Mutating an antibody Fv against an HMA domain-containing protein

Our target is an HMA domain-containing protein from Candidatus Gottesmanbacteria: MSDINTLKFYVTGITCDACLKLIKRRVNSIEGVLDFNVSLTGEAQVTARRDINLTEIKKSLEGTDYQVIN

We start from this antibody Fv, with each chain numbered sequentially: VH: EVQLVESGGGLVQPGGSLRLSCAASGFTFGDDFIHWVRQAPGKGLEWVASIYPGTGSTSYADSVKGRFTISADTSKNTAYLQMNSLRAEDTAVYYCARVDVTEVTPRSYVLVIDYWGQGTLVTVSS VL: DIQMTQSPSSLSASVGDRVTITCRASQSISNYLAWYQQKPGKAPKLLIYSASTLQSGVPSRFSGSRSGTDFTLTISSLQPEDFATYYCQQLTDSPKPGTFGQGTKVEIK

Nothing here is measured in a lab: every structure and every outcome is a computational prediction.

We begin with heavy-chain D100Y and L111S. D100 forms salt bridges with target K21 and R25, while L111 only grazes target A18. The predicted effect is strongly negative. The variant cannot be placed reliably on the target, so we have no new contacts to inspect. Removing an acid from a basic stretch of helix is a plausible cause, though the serine may contribute too.

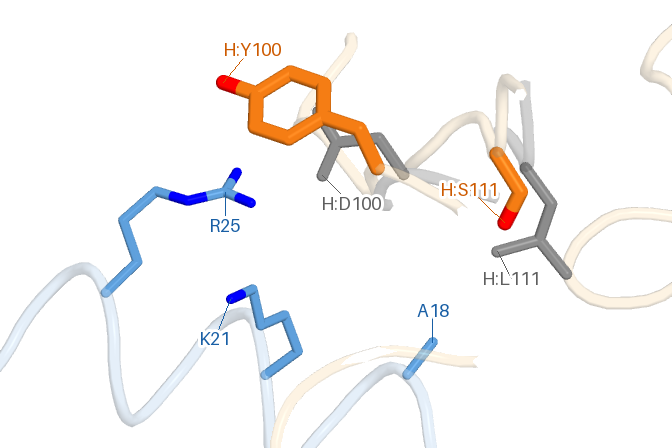
Heavy-chain D100Y and L111S, with old side chains in gray, new ones in orange, and target A18, K21 and R25 in blue. These views use one predicted model apiece and draw its polar contacts as dashes; only those that persist from model to model count as bonds in the text.

Next come heavy-chain Y52F and T102L. Y52 rests against target D17, and T102 brushes target R25. This variant is predicted to bind better, and it becomes the parent sequence, the design on which we build. F52 still lies against D17, while L102 makes no lasting contact. The contacts do not explain the gain, and we cannot credit either mutation alone.

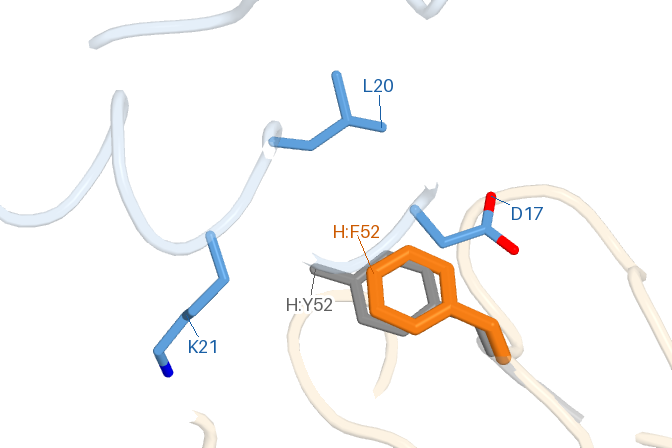
Heavy-chain Y52F beside target D17, L20 and K21.

Now consider heavy-chain V101I and L111Y. V101 nestles among target A18, K21 and L22, its backbone hydrogen-bonded to target R25, and L111 just reaches A18. Predicted affinity decreases sharply. Both new residues keep the old contacts, so the cause is unclear. Both are also larger, which may mean this part of the loop has little room to spare.

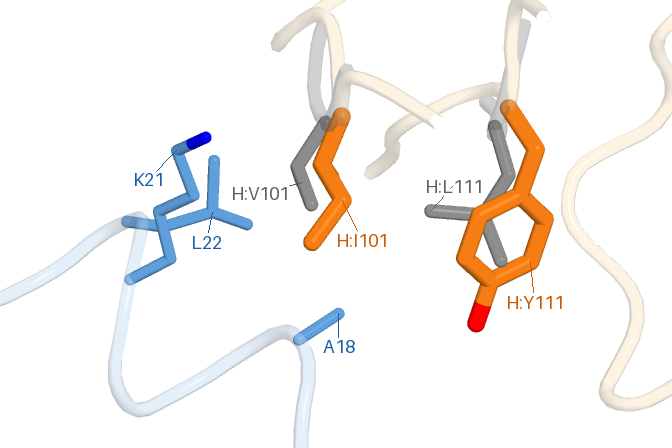
Heavy-chain V101I and L111Y with target A18, K21 and L22.

The next variant pairs heavy-chain F52M with R107Y. F52 leans on target D17, while R107 lies along target D65, forms a salt bridge with it and hydrogen-bonds to the backbone of target G63. It is expected to be a much weaker binder. M52 still touches D17, and Y107 keeps both the packing and the hydrogen bond. The missing salt bridge is the natural suspect, although the methionine could share the blame.

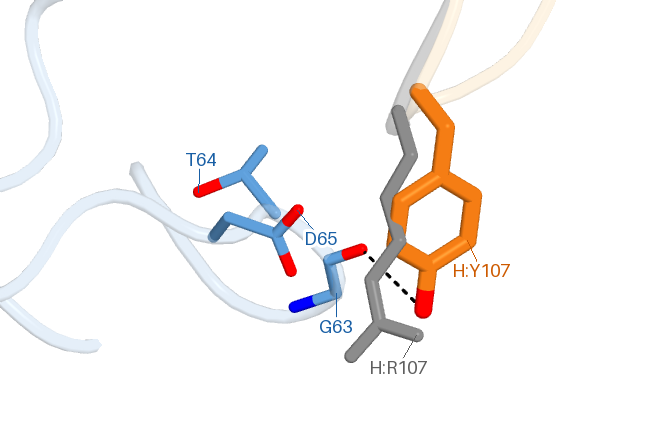
Heavy-chain R107Y near target G63, T64 and D65.

What about heavy-chain T55Q and L111I? T55 hydrogen-bonds to target D17 and touches both it and target L40, whereas L111 has only its faint contact with target A18. The predicted effect is negative. Q55 gives up those partners for target L20, which heavy-chain F52 now meets as well, and I111 has no stable contact. Glutamine may be too long to reproduce threonine's bond to D17, but its effect is not isolated.

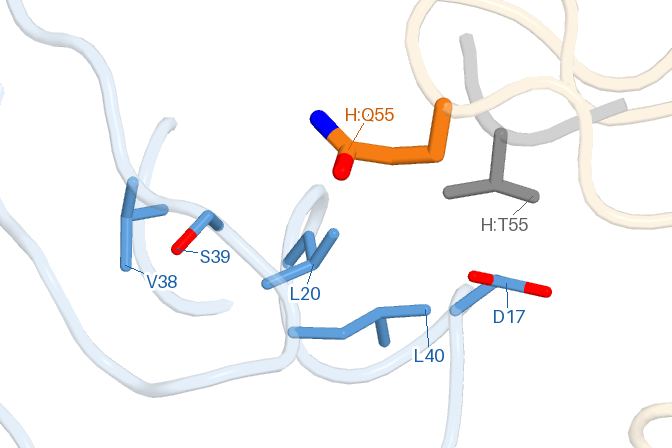
Heavy-chain T55Q among target D17, L20, V38, S39 and L40.

We then combine heavy-chain F52Y with R107Y, changing the ring against target D17 and the arginine that engages target G63 and D65. This variant is predicted to bind much worse. Y52 stays on D17, and Y107 again keeps everything but the salt bridge. Restoring tyrosine at 52 may cost something, but the shared feature of these two R107Y variants points toward the lost charge.

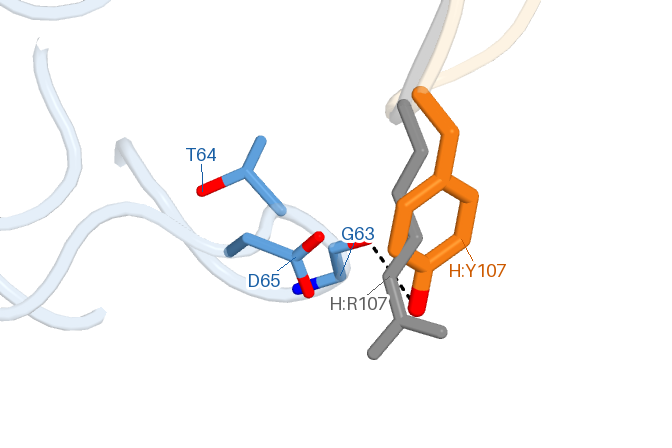
Heavy-chain R107Y alongside the target's G63, T64 and D65.

Here is heavy-chain R107D by itself, replacing the arginine that pairs with target D65 and bonds to the target G63 backbone. Predicted affinity decreases. The aspartate makes neither interaction and puts a negative charge close to D65. With only one mutation in play, we can more safely infer that this target loop prefers a long, positive side chain opposite it.

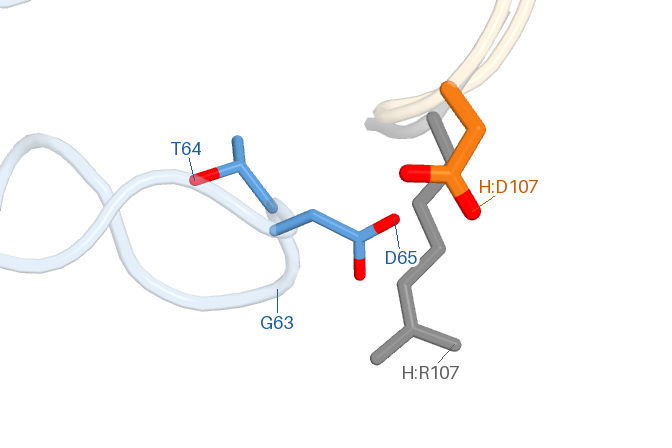
Heavy-chain R107D next to target G63, T64 and D65.

Take heavy-chain D100M together with Y109R. In the parent sequence, D100 makes a salt bridge with target R25, and Y109 covers target C16, A18 and L22. The predicted effect is large and negative, and no dependable model of the complex emerges. Removing an acid and adding a base probably suits this basic helix poorly, and arginine is an unlikely match for the nonpolar patch. We cannot separate these costs.

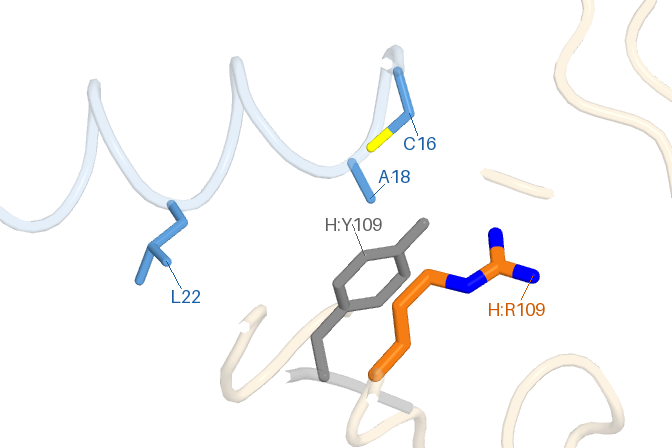
Heavy-chain Y109R with target C16, A18 and L22.

Another pairing is heavy-chain E103Q and Y109G. E103 touches target L22 and forms a salt bridge with target R26, while Y109 sits on target C16, A18 and L22. We get a variant expected to be a far weaker binder, again with no trustworthy placement. Glutamine lacks the charge and glycine lacks a side chain altogether, so either loss, or both, could be responsible.

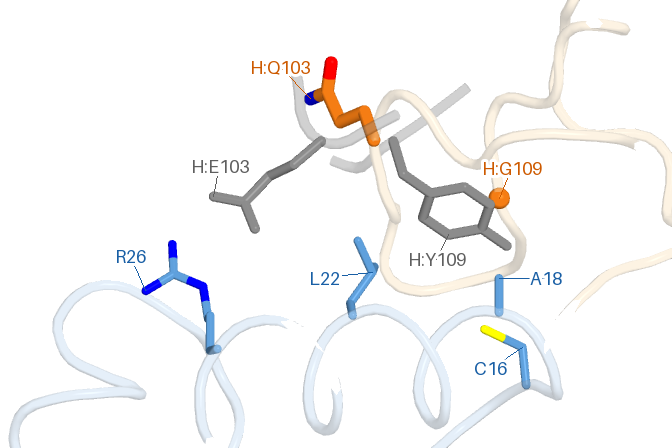
Heavy-chain Y109G and E103Q, overlaid on the pose of the parent sequence, with target C16, A18, L22 and R26.

Heavy-chain Y109F removes the hydroxyl from that same ring over target C16, A18 and L22. Predicted affinity increases, and F109 joins the parent sequence. The phenylalanine touches the same residues as the tyrosine. Because they are largely nonpolar, a likely reading is that they favor a plain ring, which avoids the cost of shielding a hydroxyl from water.

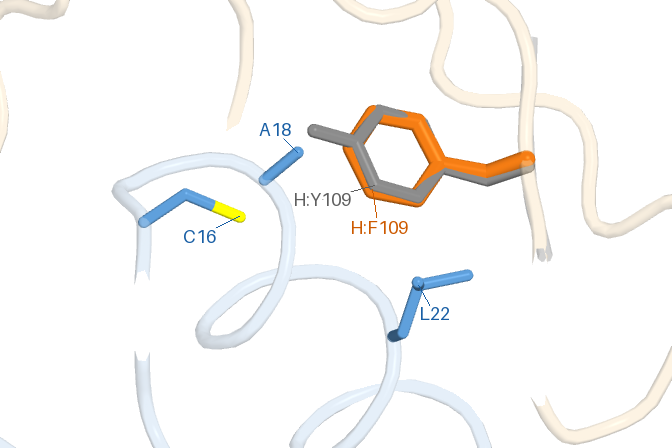
Heavy-chain Y109F against target C16, A18 and L22.

Now we put heavy-chain R107D together with light-chain T53N. R107 engages target G63 and D65, while light-chain T53 has no persistent contact with the target. The combination is predicted to bind far worse. D107 again brings like charges together at D65, light-chain N53 finds no partner, and heavy-chain E103 slips off target L22. Repulsion probably contributes, but this drop may exceed that of R107D alone because of either the light-chain mutation or the changed parent sequence.

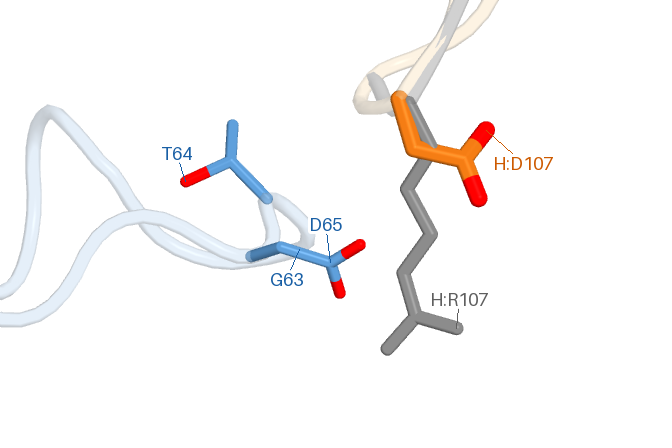
Heavy-chain R107D opposite target G63, T64 and D65.

We turn to heavy-chain D31Y and S57G. D31 lies against target K21 and K24, with a salt bridge to K24, and S57 hydrogen-bonds to target D17. Predicted affinity is about unchanged, so the parent sequence stays. Y31 spreads over target L20, K21 and K24 and hydrogen-bonds to target N37 and the V38 backbone, while heavy-chain F52 also reaches L20. However, the salt bridge is gone and G57 merely skims D17, so gains and losses may cancel.

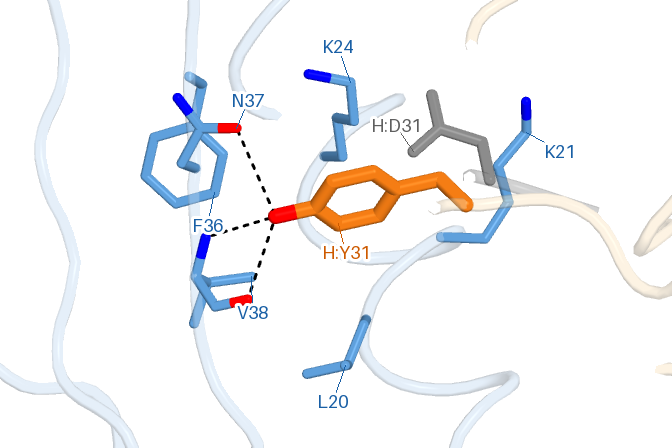
Heavy-chain D31Y amid target L20, K21, K24, F36, N37 and V38.

What does heavy-chain S57G do alone, removing the hydroxyl that bonds to target D17? The predicted effect is essentially neutral, and the mutation is not kept. Glycine hardly contacts D17, so this hydrogen bond seems dispensable, perhaps because heavy-chain T55 supplies its own.

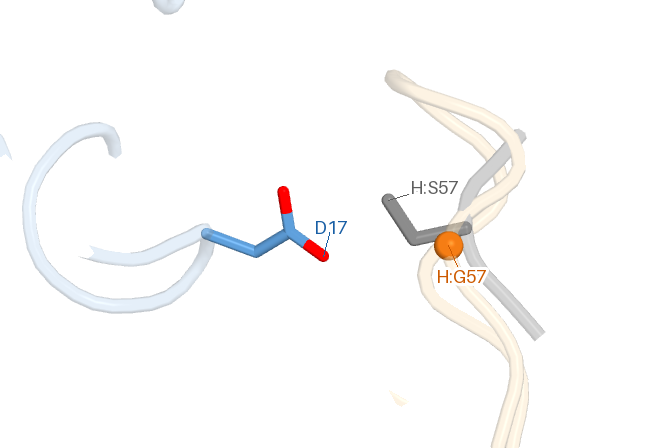
Heavy-chain S57G beside target D17.

Heavy-chain T28D changes a threonine in glancing contact with target K24. The variant is predicted to bind about as well as the parent sequence, which we retain. D28 makes no consistent contact, possibly because K24 is already paired with heavy-chain D31.

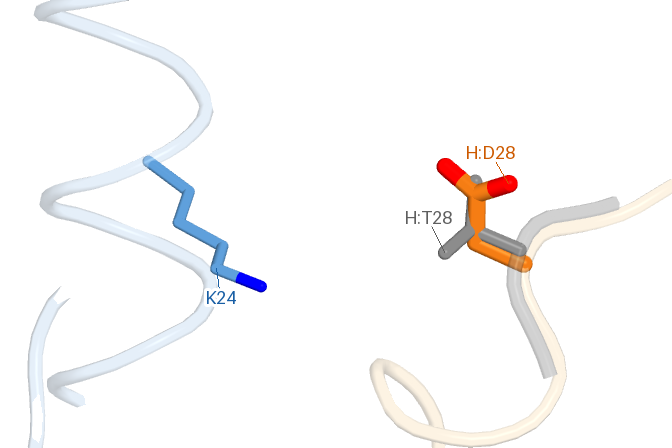
Heavy-chain T28D near target K24.

With heavy-chain E103M, we replace the glutamate that rests on target L22 and pairs with target R26. Predicted affinity decreases greatly. Methionine keeps L22 and adds target T64, but cannot form the salt bridge. Elsewhere, heavy-chain R107 loses its bond to target G63, and heavy-chain D32 settles against target K21. Extra packing apparently cannot substitute for the charge pair with R26.

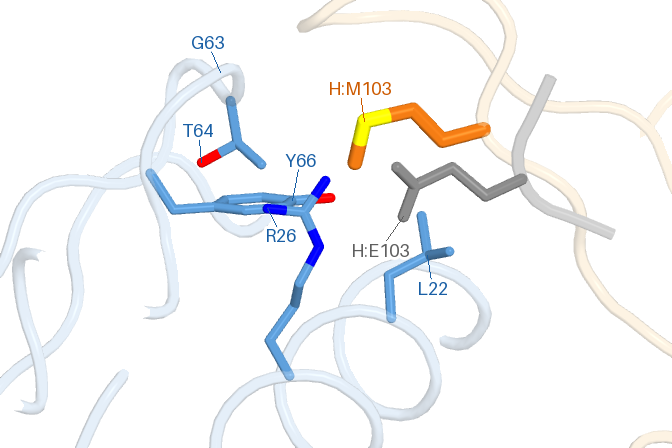
Heavy-chain E103M with target L22, R26, G63, T64 and Y66.

Next we try heavy-chain F52I and T55G. Both old residues touch target D17, and T55 also hydrogen-bonds to it and contacts target L40. The predicted effect is strongly negative. I52 remains on D17, but G55 loses hold of the target. Heavy-chain D31 and E103 also stop packing against target K24 and L22, respectively. Losing the threonine may loosen the wider interface, though losing the ring could matter too.

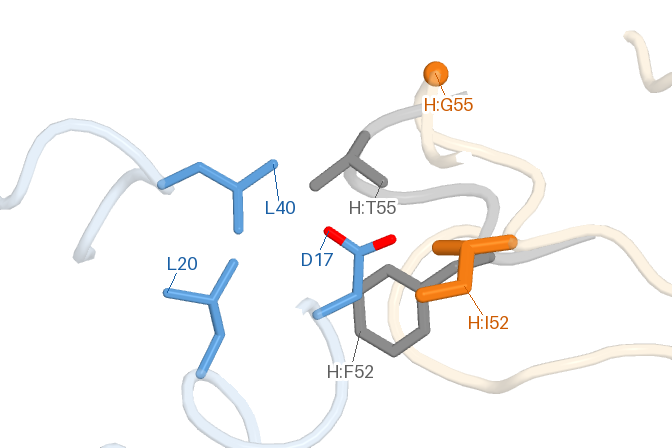
Heavy-chain T55G and F52I around target D17, L20 and L40.

Now take heavy-chain T28D with D31Y. T28 grazes target K24, while D31 touches target K21 and K24 and holds the salt bridge to K24. This variant is expected to be a stronger binder, and both mutations enter the parent sequence. Y31 again covers target L20, K21 and K24 and bonds to target N37 and the V38 backbone, and now D28 lies against K24 and takes over the salt bridge. Heavy-chain F52 gains L20, while heavy-chain R107 loses its bond to target G63.

Notice that each mutation appears earlier in a neutral variant. They seem to need each other: the tyrosine adds contacts but leaves K24 without an acid, and the new aspartate supplies one.

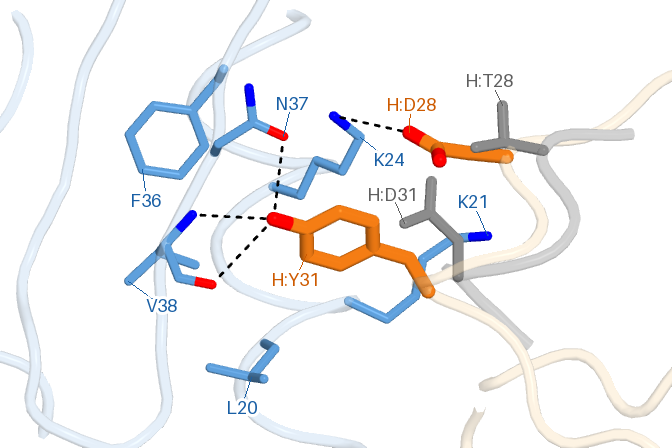
Heavy-chain D31Y and T28D with target L20, K21, K24, F36, N37 and V38.

Heavy-chain Y31N replaces the tyrosine spanning target L20, K21, K24, N37 and V38. It is predicted to bind worse. N31 touches only K21, and heavy-chain D28 and F52 no longer pack against K24 and L20, respectively. Heavy-chain D32 and D100 gain interactions with K21, and heavy-chain R107 with target T64, evidently without compensating. Asparagine is probably too short to reach from the target's helix to its strand.

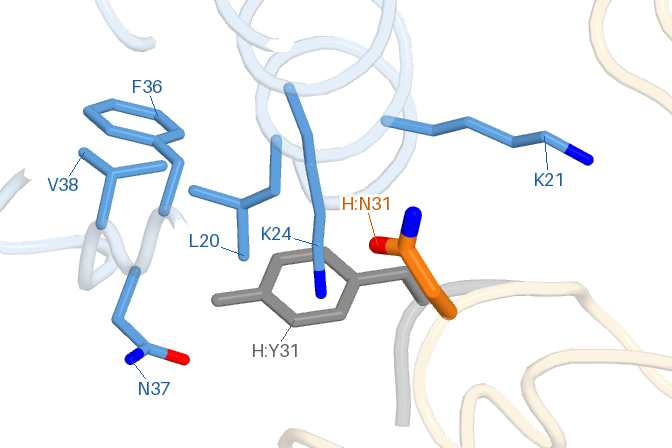
Heavy-chain Y31N among target L20, K21, K24, F36, N37 and V38.

The best design overall therefore carries heavy-chain T28D, D31Y, Y52F, T102L and Y109F. Its interface is modelled with confidence, and it is predicted to bind far better than the starting design.

Here is its sequence: VH: EVQLVESGGGLVQPGGSLRLSCAASGFDFGYDFIHWVRQAPGKGLEWVASIFPGTGSTSYADSVKGRFTISADTSKNTAYLQMNSLRAEDTAVYYCARVDVLEVTPRSFVLVIDYWGQGTLVTVSS VL: DIQMTQSPSSLSASVGDRVTITCRASQSISNYLAWYQQKPGKAPKLLIYSASTLQSGVPSRFSGSRSGTDFTLTISSLQPEDFATYYCQQLTDSPKPGTFGQGTKVEIK

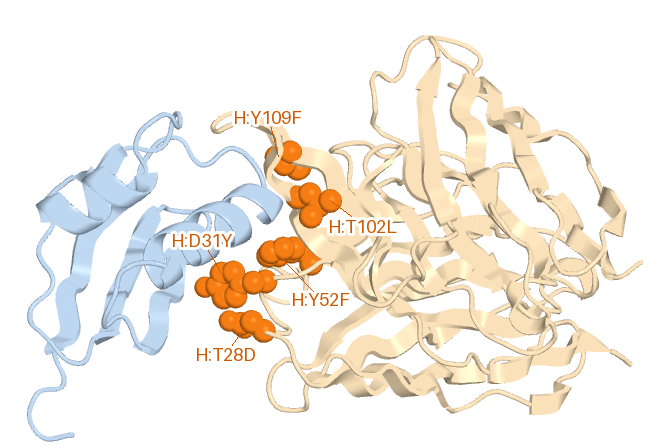
The whole final complex, with the target in pale blue, the binder in pale orange and the mutated side chains as orange spheres.

So what does this target want? The predictions favor an interface carried by the heavy chain, with charges matched site by site. Heavy-chain acids at 28, 32, 100 and 103 face target K24, K21, R25 and R26, respectively, and heavy-chain R107 faces target D65. The evidence is cleanest at 103 and 107, where single mutations isolate the effect.

Among those charges, the predictions favor heavy-chain phenylalanine at 109 and a compact valine at 101 on the nonpolar patch around target A18 and L22. They also favor heavy-chain tyrosine at 31 reaching the target's strand, provided an acid at 28 serves target K24. Around target D17, they support keeping heavy-chain F52 and T55, while heavy-chain position 57 tolerates glycine.

They argue against giving up the salt bridges to target R25, R26 or D65, and against placing an acid beside D65. More tentatively, since these mutations come only in pairs, they advise against arginine or glycine at heavy-chain 109, replacing heavy-chain T55, or adding bulk at heavy-chain 101 and 111.